The starting design is a 121-residue nanobody that sits against a largely helical patch on a DUF4440 domain-containing protein from Actinomycetes.

Target sequence: MSGSDLDLAVEHYHQALDAFVMGDAAPQKKMFSTRDDVTLANPLGPPARGRSEVEKTMDRAVSLLREGEPTRFERISAYAGPDLGYIVEIERTRAKVTTIFRLEDEGWKVIHRHADPITSPRPIETVVQT

Starting design: QVQLVETGGGSVQAGDSLTLSCAASERTFDTYYLGWYRQVPGKEREPVAALYWRSGTTNYADSVEGRFTISRDNAKNTMYLRMSSLKPEDTAVYYCAALTRDSDGNRYAYWGQGTQVTVSS

This is the structural model for those sequences.
């Protein structure tokens, strides 16, 4: 299977996510565009908009993650246009993630990440008192 | 299986220098991330310095920038952290870490067991 330039960027993005879950946010910050139209929608709190707020959000998230195992990526969908593309993945069997890339002067950059926890519907539970 | 072993820790006084070494038991040719982390008991492990896959670029925590230098000697399978102008707040257990890929594309994280650095005022 021949990869596009986007496929190479996705591999670098995955490597940056591996470093992120080990506690190092700097590779992820480098994968994100430096332009102010970037957004990051993590499960907790409102979406971050703009480079500064996205970086602060990464710093908070990485401080909560300290288990240093490379993550698993299961590709659900991908699209590669000439200057915009996306991937939809399952990360660590726990999150549904959409990542949108834009081709910029330095190469493909992340302009949006939306991560949502995977949950199961819970049955209504009866409280047992003894 | 790759093992990482840190050496060079010890007790020094504020203003002194130390160099930590991290030796790999086997060659790790497809390493795409090298890092040093530190941990004070009761606190979260934090990144200190890193060497990145594409450019050989380095990055440092704000608290150590200008004082610490990460480097690598591929011939010896060894990574270094040169620490100068040490301060009491640099007291911690220091861990080296590596992220690698094998020829099948599997990714692995390796951590050393840590070496103690103690800086007295």
């Amino acid at each position: 299977m021949s990869g596009s330039d986007l496929d190479l960027a996705v591999e670098h993005y995955h490597q940056a996510l591996d470093a992120f879950v080990m506690g190092d946010a700097a590779p992820q910050k480098k994968m994100f565009s430096t332009r102010d139209d970037v957004t990051l929608a993590n499960p907790l709190g409102p979406p971050a908009r703009g480079r500064s707020e996205v970086e602060k959000t990464m710093d908070r998230a990485v401080s909560l993650l300290r288990e240093g195992e490379p993550t698993r990526f299961e590709r659900i969908s991908a699209y590669a246009g000439p200057d915009l593309g996306y991937i939809v993945e399952i990360e660590r069997t726990r999150a549904k993630v959409t990542t949108i890339f834009r081709l910029e002067d330095e190469g493909w950059k992340v302009i949006h990440r939306h991560a949502d926890p995977i949950t199961s519907p819970r049955p209504i539970e009866t409280v047992v008192q003894t | 299986q790759v093992q990482l072993v840190e050496t060079g820790g010890g007790s020094v006084q504020a203003g002194d220098s130390l160099t930590l070494s991290c030796a790999a038991s086997e060659r790790t040719f497809d390493t795409y991330y090298l890092g040093w982390y530190r941990q004070v008991p009761g606190k979260e492990r934090e990144p200190v310095a890193a060497l990145y896959w594409r450019s050989g670029t380095t990055n440092y925590a704000d608290s150590v920038e200008g004082r610490f230098t990460i480097s690598r000697d591929n011939a010896k399978n060894t990574m270094y952290l040169r620490m100068s102008s040490l301060k009491p707040e640099d007291t911690a257990v220091y861990y080296c870490a590596a992220l690698t890929r094998d020829s099948d594309g599997n990714r692995y994280a390796y951590w050393g067991q840590g070496t103690q650095v103690t800086v007295s005022s």

Every structure here is generated by a model, and every effect on binding is predicted from those structures, not measured. Residues are numbered sequentially along each chain, not by an antibody scheme.

Four binder side chains gather around the target's M22: Y37 and W111 from the framework, and L99 and A109 from CDR3. The target's D18 touches binder L99, hydrogen-bonds with Y32 of CDR1 and forms a salt bridge with R107 of CDR3. Binder Y33 rests on target A19, and binder P47 on target G23 and D24. Each round makes one change to the current lead, the best design so far.

Round 1 makes R107→Q in CDR3. Besides pairing with target D18, the arginine lies against target F73. The variant is predicted to bind the target far worse, so the starting design stays. No reliable pose emerges from which to read new contacts. A neutral glutamine cannot supply this design's only salt bridge to D18, which may account for the loss.

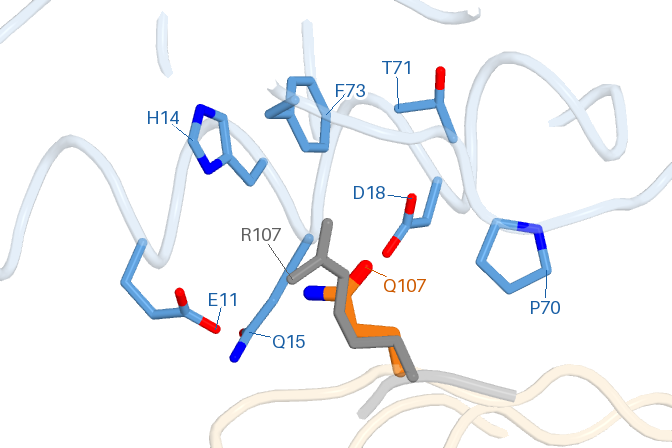
R107→Q overlaid on the earlier pose, with the old side chain gray, the new one orange and target residues, including E11, D18 and F73, blue. Here and below, any dashes link polar atoms that lie close in one sampled model; the description keeps to bonds found in a majority of the models.

Round 2 turns to CDR3's A109, whose methyl group touches target M22. What is modeled is A109→V, and it appears to impair binding severely. The variant cannot be placed with confidence, and alanine stays. Valine branches right beside the backbone, a shape that may fit poorly here.

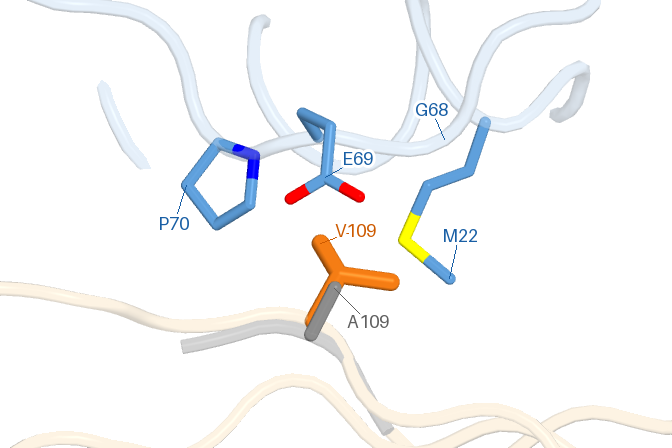
A109→V overlaid on the earlier pose, beside target M22, G68, E69 and P70.

Round 3 makes L99→R, replacing the CDR3 leucine that lies against target D18 and M22. Against the target, this form is predicted to perform better than the current lead, and it is carried forward. The arginine keeps both contacts and adds a salt bridge to D18 and a hydrogen bond to target T71. Elsewhere, binder R107 gains a salt bridge to target E11, binder A109 reaches target G68, and binder W111 hydrogen-bonds to the backbone of target E67, while binder Y33 leaves target A19. Arginine probably suits this mixed site because its hydrocarbon stem covers the methionine while its charged tip meets the aspartate.

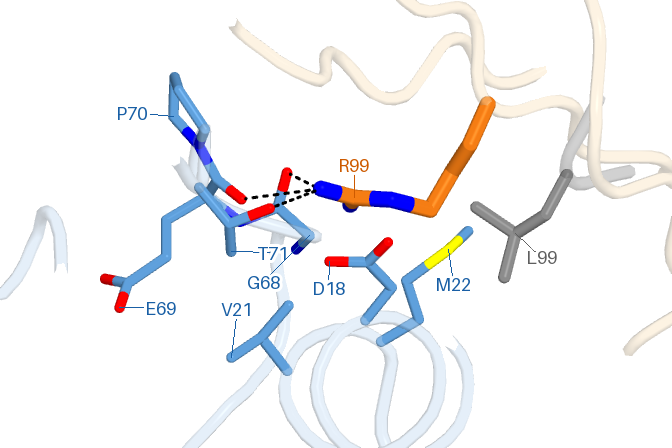
L99→R, with target D18, M22 and T71 among the residues drawn.

Round 4 tries R107→Y. The arginine now pairs with target E11 and D18, rests on target T71 and F73, and shares a backbone-to-backbone hydrogen bond with T71. Relative to the current lead, the variant is expected to bind far worse, and it is dropped. Its pose is uncertain, but a rigid aromatic ring may be hard to house where a flexible chain lay.

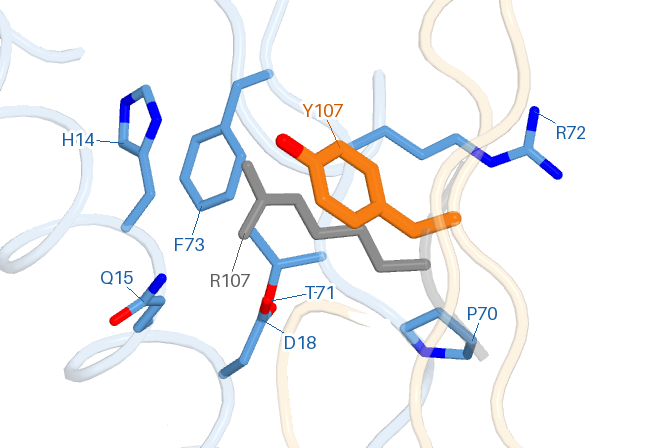
R107→Y near target D18, T71, R72 and F73.

Round 5 makes A109→Y, where the alanine now touches target M22 and G68. The change weakens predicted binding sharply and is not kept. The model finds no convincing placement, plausibly because so large a ring crowds the space between the target's helix and loop.

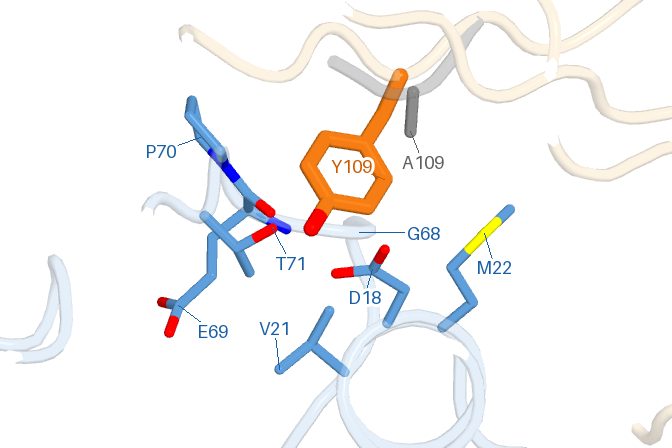
A109→Y overlaid on the earlier pose, near target M22, G68 and P70.

Round 6 makes D104→Y in CDR3, where the aspartate has a backbone hydrogen bond to target R72. The variant is predicted to bind about as well, and the lead is unchanged. Tyrosine keeps the same bond, probably because a main-chain contact asks little of the side chain.

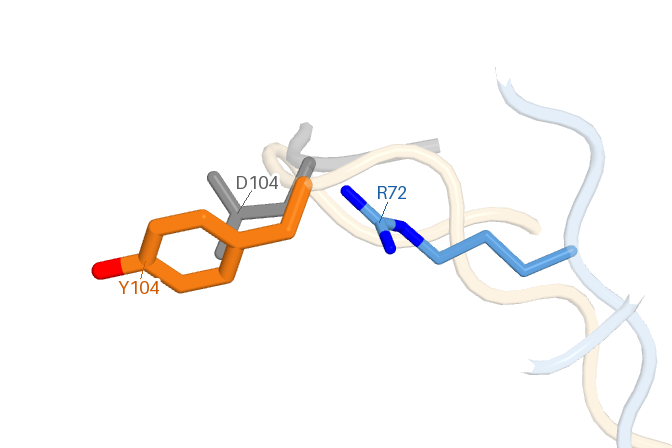
D104→Y beside target R72.

Round 7 returns to binder R107 and its contacts with target E11, D18, T71 and F73. The modeled change is R107→W, and it appears to impair binding greatly, so arginine stays. There is no dependable pose to inspect. As with tyrosine, aromatic bulk is a reasonable suspect.

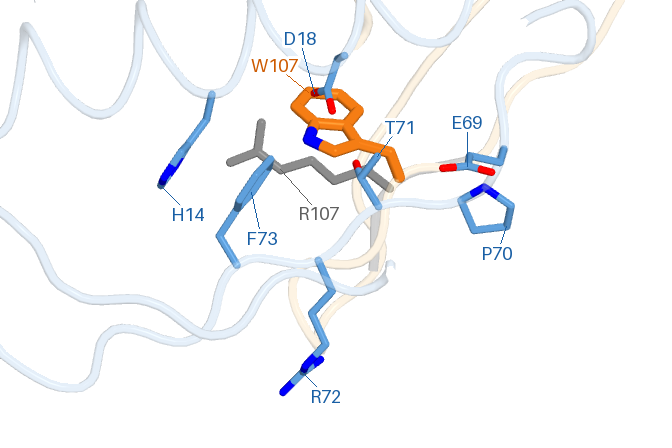
R107→W overlaid on the earlier pose, near target D18, T71 and F73.

Round 8 replaces the same arginine, with the same contacts, by way of R107→S. This form performs on a par with the current lead in the predictions and does not displace it. Serine retains only the backbone bond to target T71. Binder R101 switches its salt bridge from target E11 to D18, binder R99 loses its own bridge to D18, and binder N106 settles against target R72. The long cation is apparently dispensable in this lead, perhaps because a small residue preserves the backbone pairing while another arginine serves D18. Lost charge alone is therefore unlikely to explain the aromatic results.

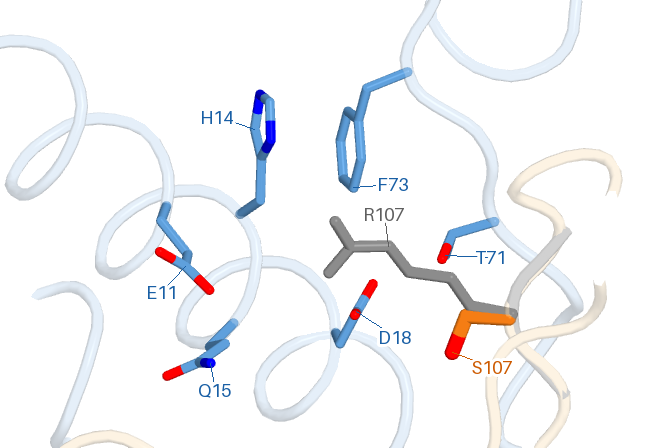
R107→S near target E11, D18, T71 and F73.

Round 9 makes Y32→V in CDR1, where the tyrosine leans on target D18 and hydrogen-bonds to it. Relative to the current lead, the variant is expected to bind about the same, and tyrosine stays. Valine only grazes D18, and binder R101 and R107 both lose their salt bridges to target E11. The contacts do not explain why these losses cost so little.

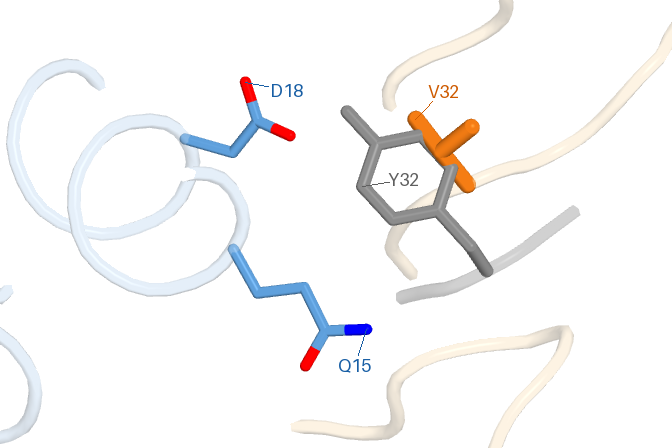
Y32→V beside target Q15 and D18.

Round 10 makes G105→P at a CDR3 glycine that just brushes target T71 and R72. The change greatly weakens computed binding and is set aside. No trustworthy pose results. Glycine allows backbone angles that proline forbids, so the loop may no longer be able to lie along the target's strand.

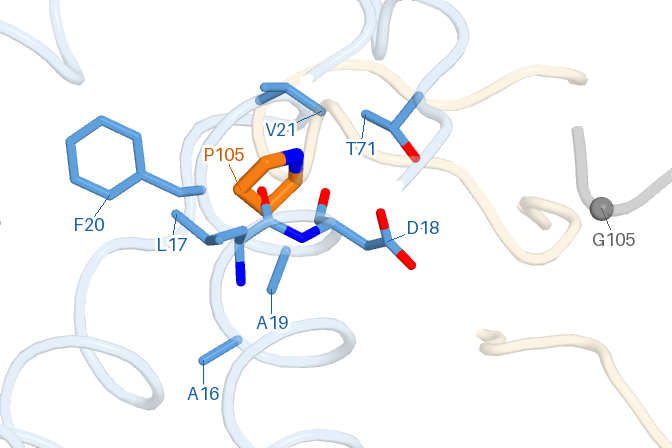
G105→P overlaid on the earlier pose, with target A16 through V21 and T71.

Round 11 tries D104→Q, again at the residue with a backbone hydrogen bond to target R72. The variant is predicted to bind about as well, and aspartate remains. Glutamine makes only faint contact with R72, which suggests that even the backbone bond contributes little.

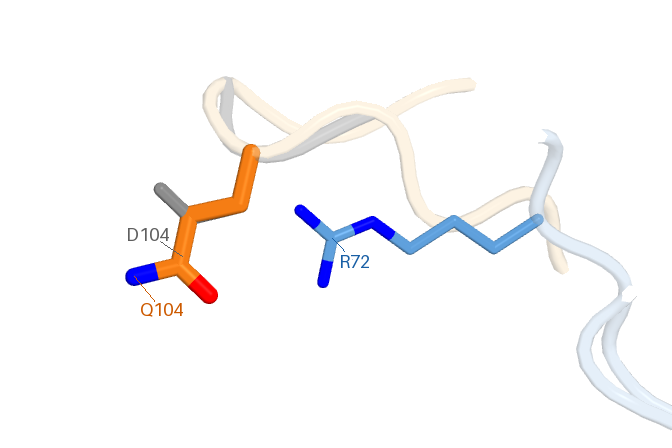
D104→Q beside target R72.

Round 12 concerns A97, at the base of CDR3, which is in marginal contact with target M22. What is modeled is A97→K, and it appears to impair binding heavily. The placement is unresolved, and the change is discarded. A long, charged side chain may disrupt the nonpolar cluster around the methionine.

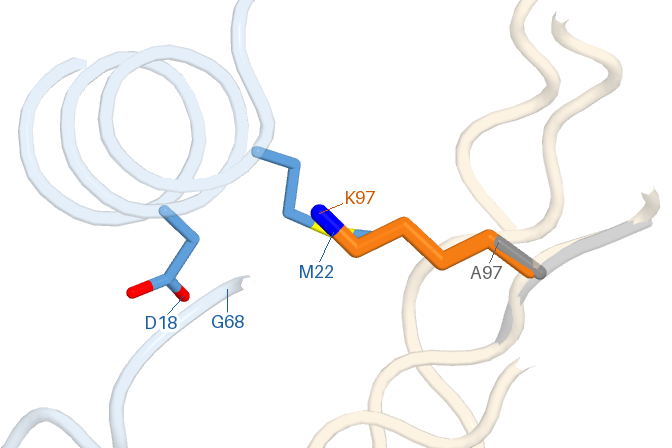
A97→K overlaid on the earlier pose, near target D18, M22 and G68.

Round 13 makes F29→D at a CDR1 residue with no consistent target contact. This form is computed to perform on a par with the current lead, which stays. Aspartate finds no lasting partner either, probably the reason such a different side chain matters so little. This says nothing about its effect on the nanobody's own stability.

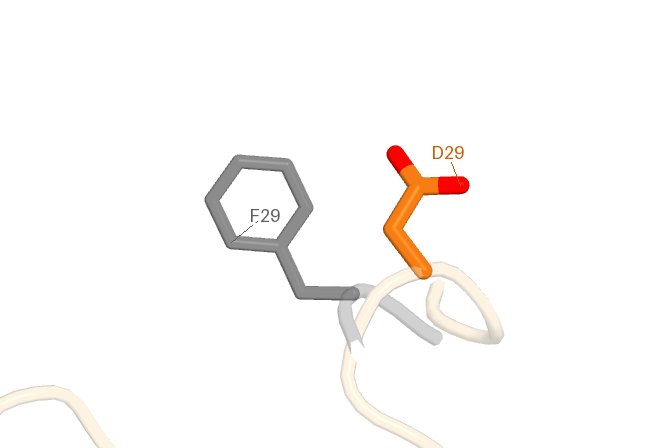
F29→D, with no target residue near enough to be drawn.

Round 14 makes R99→K. The arginine lies against target D18 and M22, with a salt bridge to D18 and a hydrogen bond to target T71. Relative to the current lead, the variant is expected to bind far worse, so arginine is retained. Lysine keeps the packing and the salt bridge but loses the bond to T71. Charge alone seems insufficient: arginine's broad guanidinium group can engage helix and strand together, which lysine's single amino group may not manage.

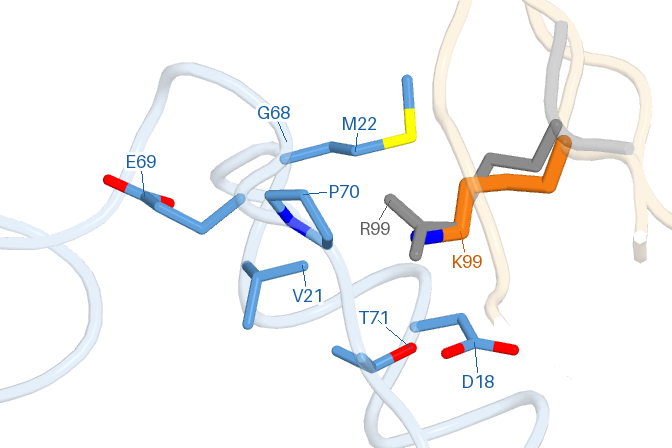
R99→K near target D18, M22, E69 and T71.

Round 15 makes A109→P at the alanine touching target M22 and G68. The change improves predicted binding and joins the current lead. Proline keeps both contacts and extends them to target E69 and P70, while binder Y32 gains contact with target Q15. Its compact ring probably follows the target loop in a way that valine's fork and tyrosine's bulk cannot, and it may also steady CDR3.

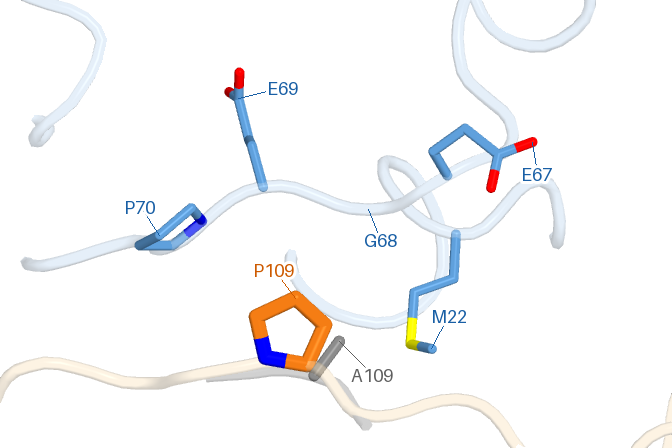
A109→P beside target M22 and E67 through P70.

Round 16 makes S55→T in CDR2, where the serine lightly touches target H12. The variant is predicted to bind far worse, and serine stays. It yields no reliable pose, and so slight a contact does not explain so large an effect.

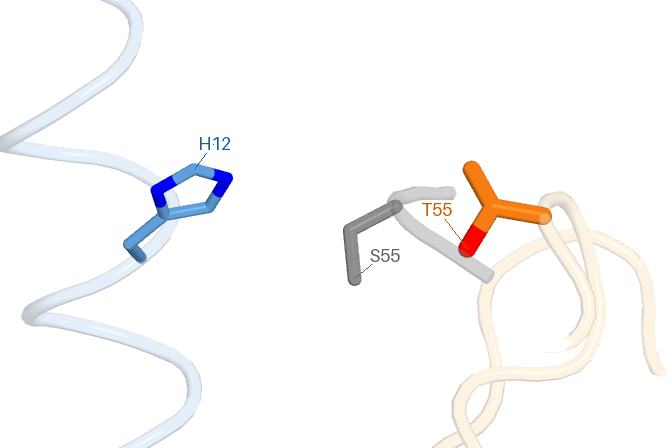
S55→T overlaid on the earlier pose, beside target H12.

The best design overall carries L99→R and A109→P. It is predicted to bind far better than the starting design, with moderate confidence in the modeled interface.

Final design: QVQLVETGGGSVQAGDSLTLSCAASERTFDTYYLGWYRQVPGKEREPVAALYWRSGTTNYADSVEGRFTISRDNAKNTMYLRMSSLKPEDTAVYYCAARTRDSDGNRYPYWGQGTQVTVSS

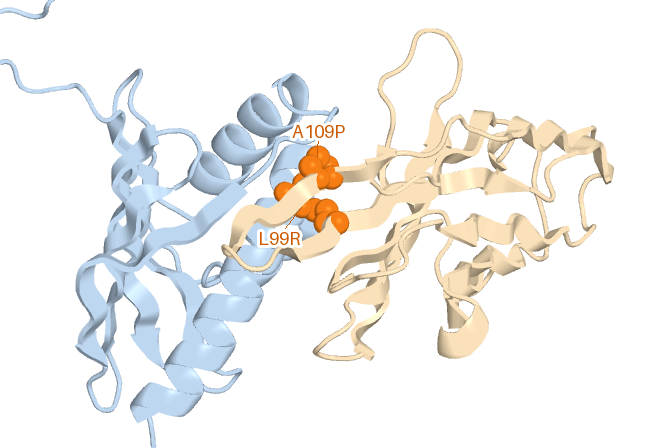
The whole final complex, with the target pale blue, the binder pale orange and the changed side chains, R99 and P109, as orange spheres.

The predictions favor a binder that surrounds the target's M22 with nonpolar surface, meets its D18 with positive charge, and follows its loop and strand from R66 to F73. Binder Y33, Y37, W111, P109 and the stem of R99 enclose the methionine, while framework E44 and R45 pair with target R66 and E67, although the contributions of those two and of the three aromatics are untested. Binder position 99 does best with arginine, which links target D18 to T71 and the E69 backbone, and lysine is no substitute. Position 109 does best with proline, fitted against the target loop.

At binder position 107, arginine or serine serves once R99 is present, and both keep the backbone pairing with target T71. Binder positions 29, 32 and 104 tolerate the replacements tried without gaining from them. The predictions favor leaving the binder's small A97, G105 and S55 in place, however slight their contacts, and avoiding valine or tyrosine at 109, aromatic rings at 107 and, at least in the starting design, glutamine at 107.